Designing a minibinder against a cyanobacterial DUF6883 domain-containing protein

Our target came from a DUF6883 domain-containing protein of Cyanobacteriota: MTSPAQFDFAIAKAQYLFSSATKPGVGGDKQKFWREVMGFESPEAIREAILTQISLDLLRSVGQNDYGERYQAIILITRPSGVSWQIRTGWIVLFGEDIARFVTAVPQRFGRQQ

Our starting point was this minibinder of 65 residues: SRRERRARLLRRLRELAREKSRIYDDPFAIVVDAFAQAIAETGSPMTEDDHEVFFDVMDEWEAQQ

Co-folded model of the target and the binder:
Amino acid sequence: MTSPAQFDFAIAKAQYLFSSATKPGVGGDKQKFWREVMGFESPEAIREAILTQISLDLLRSVGQNDYGERYQAIILITRPSGVSWQIRTGWIVLFGEDIARFVTAVPQRFGRQQ
Amino acid sequence: SRRERRARLLRRLRELAREKSRIYDDPFAIVVDAFAQAIAETGSPMTEDDHEVFFDVMDEWEAQQ
């Protein structure tokens, strides 16, 4: 097994964050968080924000599935208005590769301070 | 005040989340949709303090799983 040496974030994955058209009847899902709560105007902006904050030293292994080793990394993303959110990003390194491929991103509560 | 804003936002978010639970099954979708609406109704920009309200209600809905 090889530790990851680089990131890959397919634009289609950012499009899923911006739109979840594959969930019938669930119109207020991930896109509302990214567009209305976080204030992003495009999938490209989401991808750029995540890639700007991510680094290999933030990755923590959380186990394997049938396809590879899963990692999480917690990053801080600041809204254009100046308000910051802690985001838990999920990545997969497929067996035989050294690339961490983007899977998902969700907000996470700040630490136990107040 | 911040205390009054927090109390009002928390009460409204809980109300809206109950309504949204009739549409969505996923706690994240429920609370996000409710939160976006509750914040819009305040007529003022979101603040860092509003994050705690969001996560408090998220915790409530996740605990019911």

Let me take you around the site. On one side, the binder's second helix lay against target D29, K30, K32, F33 and V37. On the other, its third helix covered target V83 to W85 and P107 to F110, with binder E52, D56 and D59 forming salt bridges to target R109.

Every structure and binding effect here was computed, not measured. Each trial made one substitution in the best design so far, which I'll call the working design.

1. With F55M applied to the binder, predicted binding went down. Binder F55, in helix 3, had rested against target W85, P107, Q108 and R109, with a backbone hydrogen bond to R109. The methionine variant could not be placed reliably, so I can only suggest that a flexible chain was a poor replacement for a flat ring.

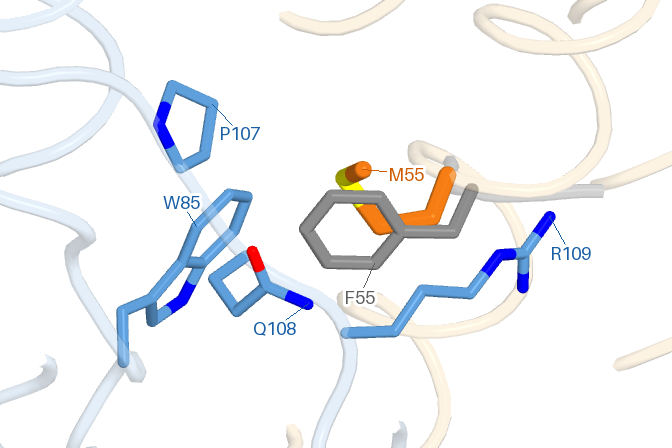
F55M is shown beside target W85, P107, Q108 and R109, with the old side chain gray, the new one orange and target residues blue. These views use one predicted model apiece and draw its polar contacts as dashes; a bond that most other predictions lack is treated as absent in the text.

2. Against the working design, the M46F variant lost on predicted affinity. From a binder loop, M46 had reached target V37 and W85. Phenylalanine kept V37 but traded W85 for target V83, which binder E48 stopped touching. The rigid ring may have crowded its neighbours.

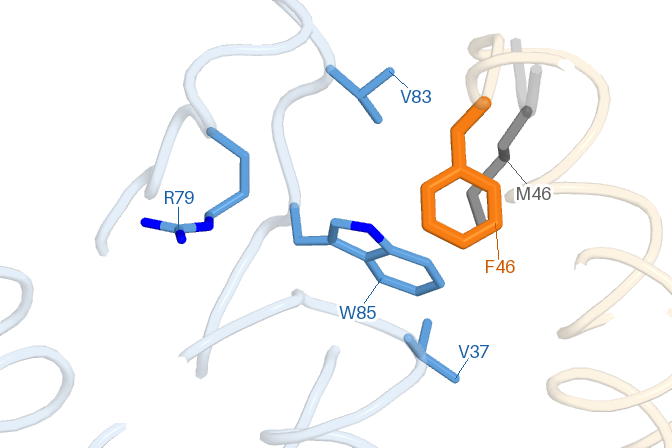
M46F is shown with target V37, R79, V83 and W85.

3. For V32L, the model reported greatly impaired binding. Binder V32, in helix 2, had sat against target K32 and F33, whereas leucine left no dependable bound arrangement. Both side chains are hydrophobic, which pointed to size or shape as the trouble.

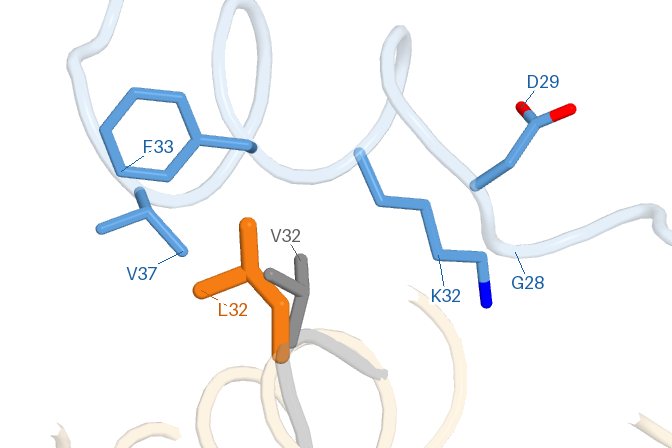
V32L is overlaid on the earlier design's pose, beside target G28, D29, K32, F33 and V37.

4. When V32E was applied, the hold on the target was predicted to weaken sharply. You might have expected glutamate to pair with target K32, which valine had touched, but no convincing complex emerged. Perhaps it was too long, or its charge lay too near target F33.

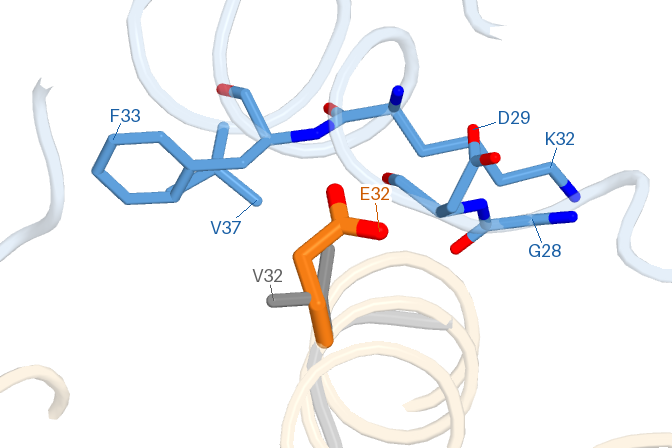
V32E is overlaid on the earlier design's pose, near target D29, K32 and F33.

5. Predicted affinity for the V32S variant went up substantially, and it became the working design. Serine touched target K32 and F33 just as valine had, so look at the other binder residues. Y24 now met target K32, F54 met target F33, and E52 settled against target R109. Meanwhile, binder D33 lost its salt bridge to target K32, and binder M46 left target V37. My reading is that a smaller side chain let the binder seat itself better, which would also fit the leucine and glutamate results.

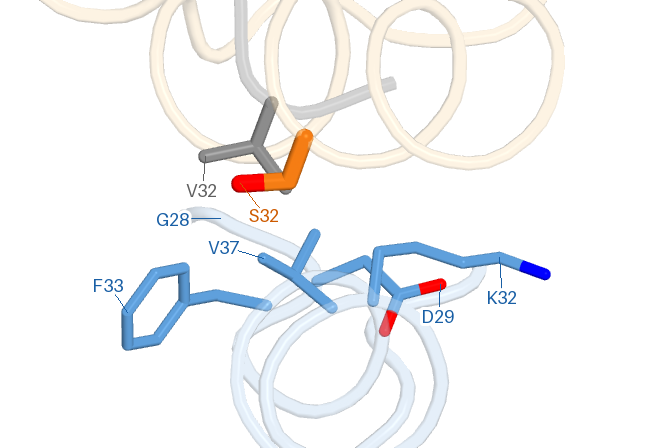
V32S is shown with target G28, D29, K32, F33 and V37.

6. With A36E added, predicted binding went down steeply. The binder's alanine, in helix 2, had touched the target's own E36, and with glutamate the binder's placement became uncertain. Repulsion between like charges was a plausible cause, as was the added bulk.

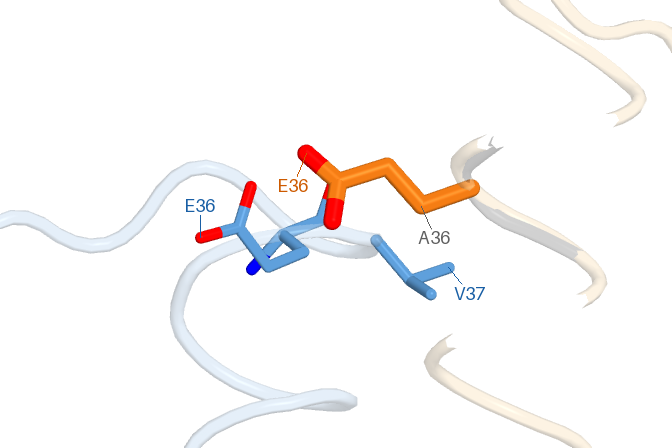
Binder substitution A36E is overlaid on the earlier design's pose, beside target E36 and V37.

7. Against the working design, F35R lost heavily on computed affinity. Binder F35, in helix 2, had covered target V37 and W85, and the arginine variant gave no trustworthy complex. That greasy patch probably offered little compensation for burying a charge.

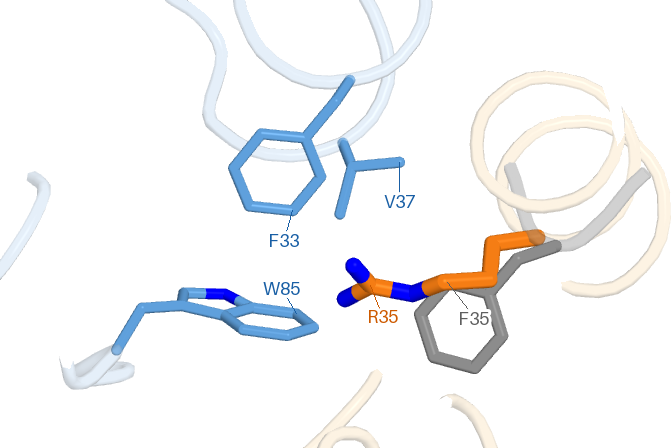
F35R is overlaid on the earlier design's pose, beside target F33, V37 and W85.

8. The prediction for F55Y was severely impaired binding. Yet tyrosine kept all of phenylalanine's contacts and added a hydrogen bond to the backbone of target Q108. The contacts did not explain this loss, although taking a hydroxyl out of water can cost more than a new bond repays.

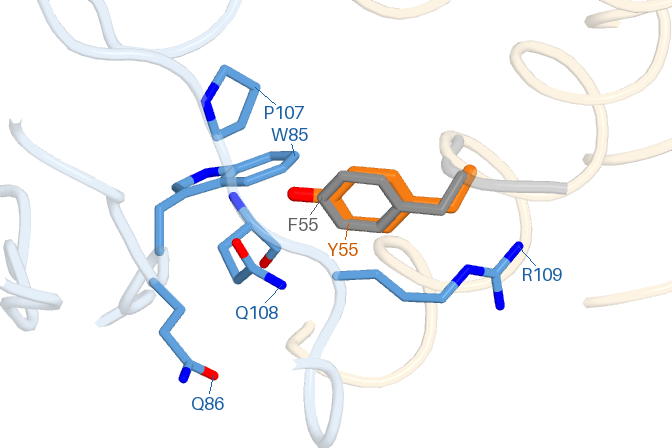
F55Y is shown with target W85, Q86, P107, Q108 and R109.

9. When F28V was applied, binding was expected to weaken. Binder F28, in helix 2, had spanned target K30, F33 and P107, while valine only grazed F33. The short, branched side chain apparently lacked the reach.

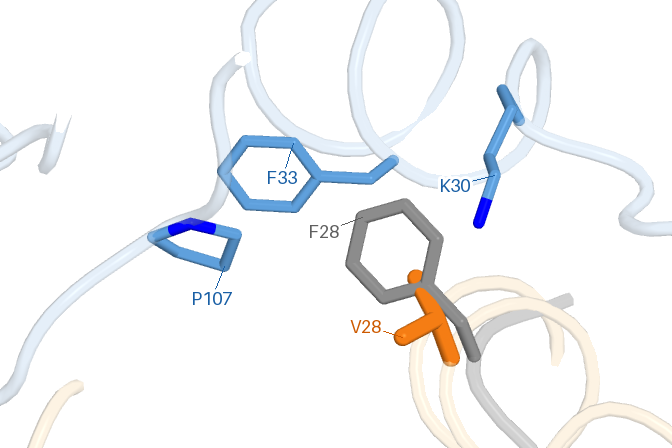
F28V is shown with target K30, F33 and P107.

10. Predicted affinity for the E52R variant fell a long way. Binder E52, in helix 3, had lain against target R109 and formed a salt bridge with it. Arginine made no lasting contact with the target, presumably because attraction had turned into repulsion.

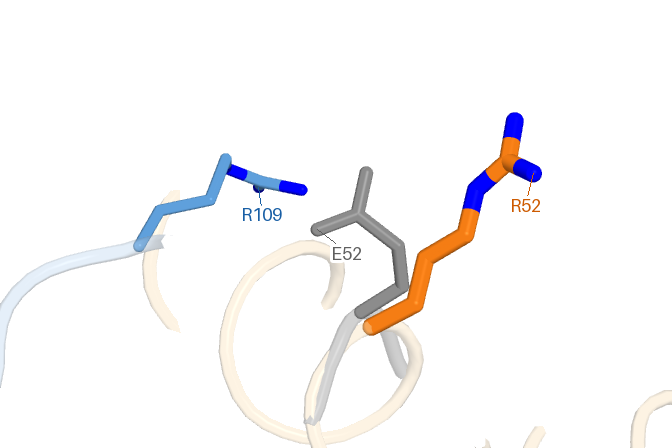
E52R is shown with target R109.

11. With F28M in place, predicted binding stayed about flat, and the working design kept F28. Methionine gave up target K30 but still reached target F33 and P107. Set beside valine, this suggested that hydrophobic reach mattered more here than an aromatic ring.

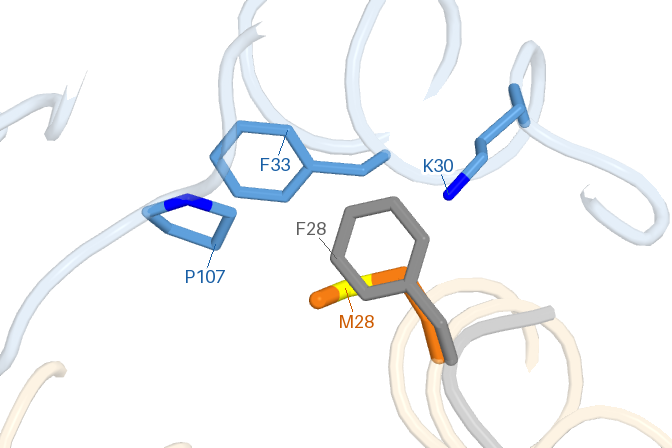
F28M is shown with target K30, F33 and P107.

12. Against the working design, F28A lost by a wide margin on modelled affinity. With only a methyl group replacing the ring that had met target K30, F33 and P107, the binder had no well-defined position. Notice the trend, which supported the argument from reach: methionine sufficed, valine fell short, and alanine fell further.

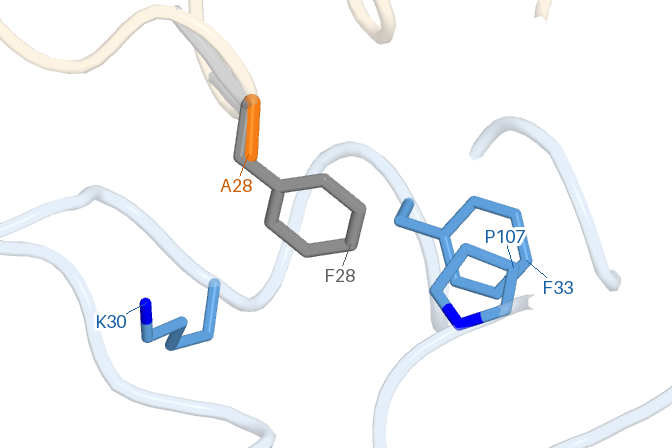
F28A is overlaid on the earlier design's pose, beside target K30, F33 and P107.

13. For A36L, the model reported much poorer binding. Leucine kept alanine's contact with target E36 and added target V37. Binder D33 also regained its salt bridge to target K32, and binder E48 touched and hydrogen-bonded to target S84. Those gains did not account for the outcome. Since glutamate had also fared badly, I suspect that bulk here disturbed the seating of helix 2.

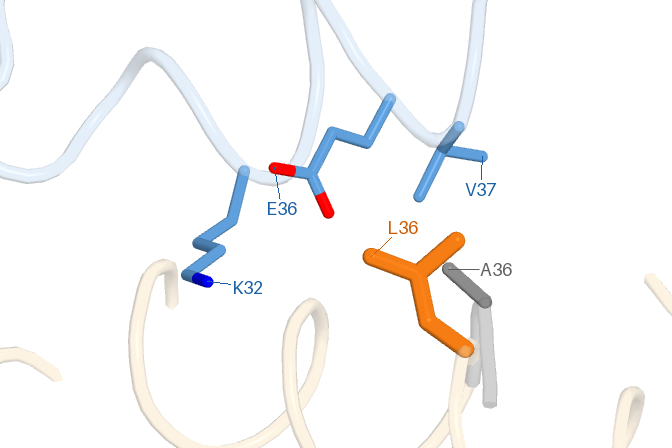
A36L is shown with target K32, E36 and V37.

14. When H51Q was applied, binding was predicted to strengthen, and the substitution joined V32S in the working design. Just beforehand, binder H51, in helix 3, had touched target V83, W85 and F110 and hydrogen-bonded to W85. Glutamine stayed against V83 and W85, let go of F110, and bonded instead to the backbone of target S84, as histidine had in the starting design. Its flexible amide may have suited that backbone better in the reseated binder.

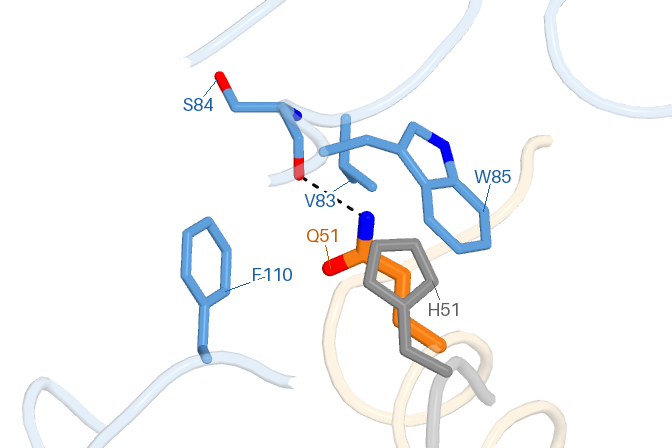
H51Q is shown with target V83, S84, W85 and F110.

15. Predicted affinity for the D25S variant stayed about the same, so D25 remained. Neither residue at this binder loop position kept up any contact with the target, which probably explained why removing the charge mattered so little.

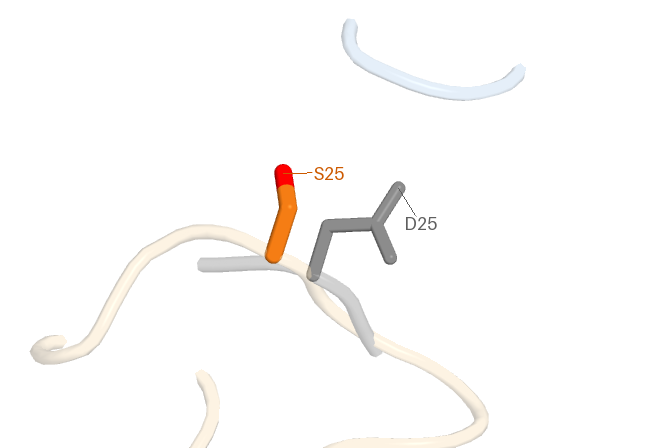
D25S is shown with no target residue close enough to be drawn.

16. With A29V applied, computed binding stayed roughly level, and the substitution was not kept. Binder A29, in helix 2, had touched target D29, and valine reached target K32 as well. There seemed to be room for it, but little to gain from these charged neighbours.

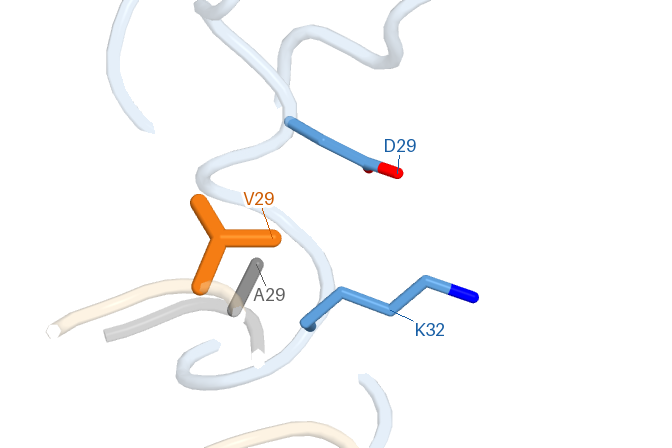
A29V is shown with target D29 and K32.

17. Against the working design, the F35L variant lost on predicted affinity. Leucine preserved phenylalanine's contact with target V37 but missed target W85, while binder M46 returned to V37. Taken with the arginine result, this suggested that the position needed a broad, nonpolar side chain able to bridge both target residues.

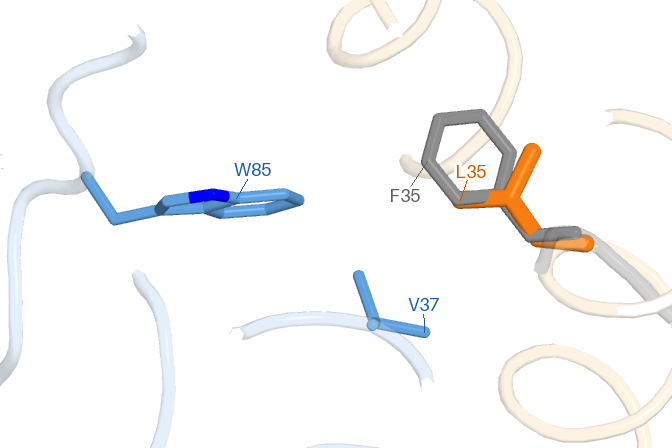
F35L is shown with target V37 and W85.

So the best design carried V32S/H51Q, and it was predicted to bind far better than the start, with a confidently modelled interface. Here is its sequence: SRRERRARLLRRLRELAREKSRIYDDPFAIVSDAFAQAIAETGSPMTEDDQEVFFDVMDEWEAQQ

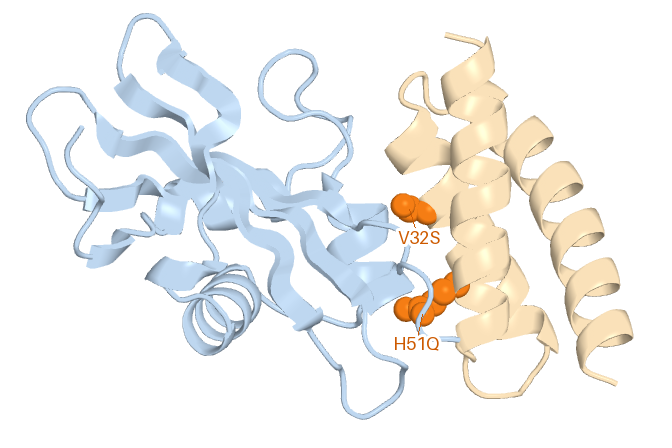
The whole final complex is shown with the target pale blue, the binder pale orange and the V32S/H51Q side chains as orange spheres.

What, then, did this target want from a binder? The predictions favored a hydrophobic core built on binder positions 28, 35 and 55. At 28, phenylalanine or methionine was long enough to reach target F33 and P107. At 35 and 55, both against target W85, phenylalanine beat each alternative tried, and nearby at 46, methionine beat phenylalanine. Around that core, the predictions favored small binder residues, serine at 32 and alanine at 36, along with glutamine at 51 facing the backbone of target S84 and glutamate at 52 facing target R109. Binder F54, D56 and D59 also made contacts, but were never varied.

The things to avoid, by these predictions, were bulk at binder positions 32 and 36, short side chains at 28, a positive charge at 35 or 52, and an added hydroxyl at 55. And remember F55Y and A36L: both gained contacts, and both were predicted to bind far worse.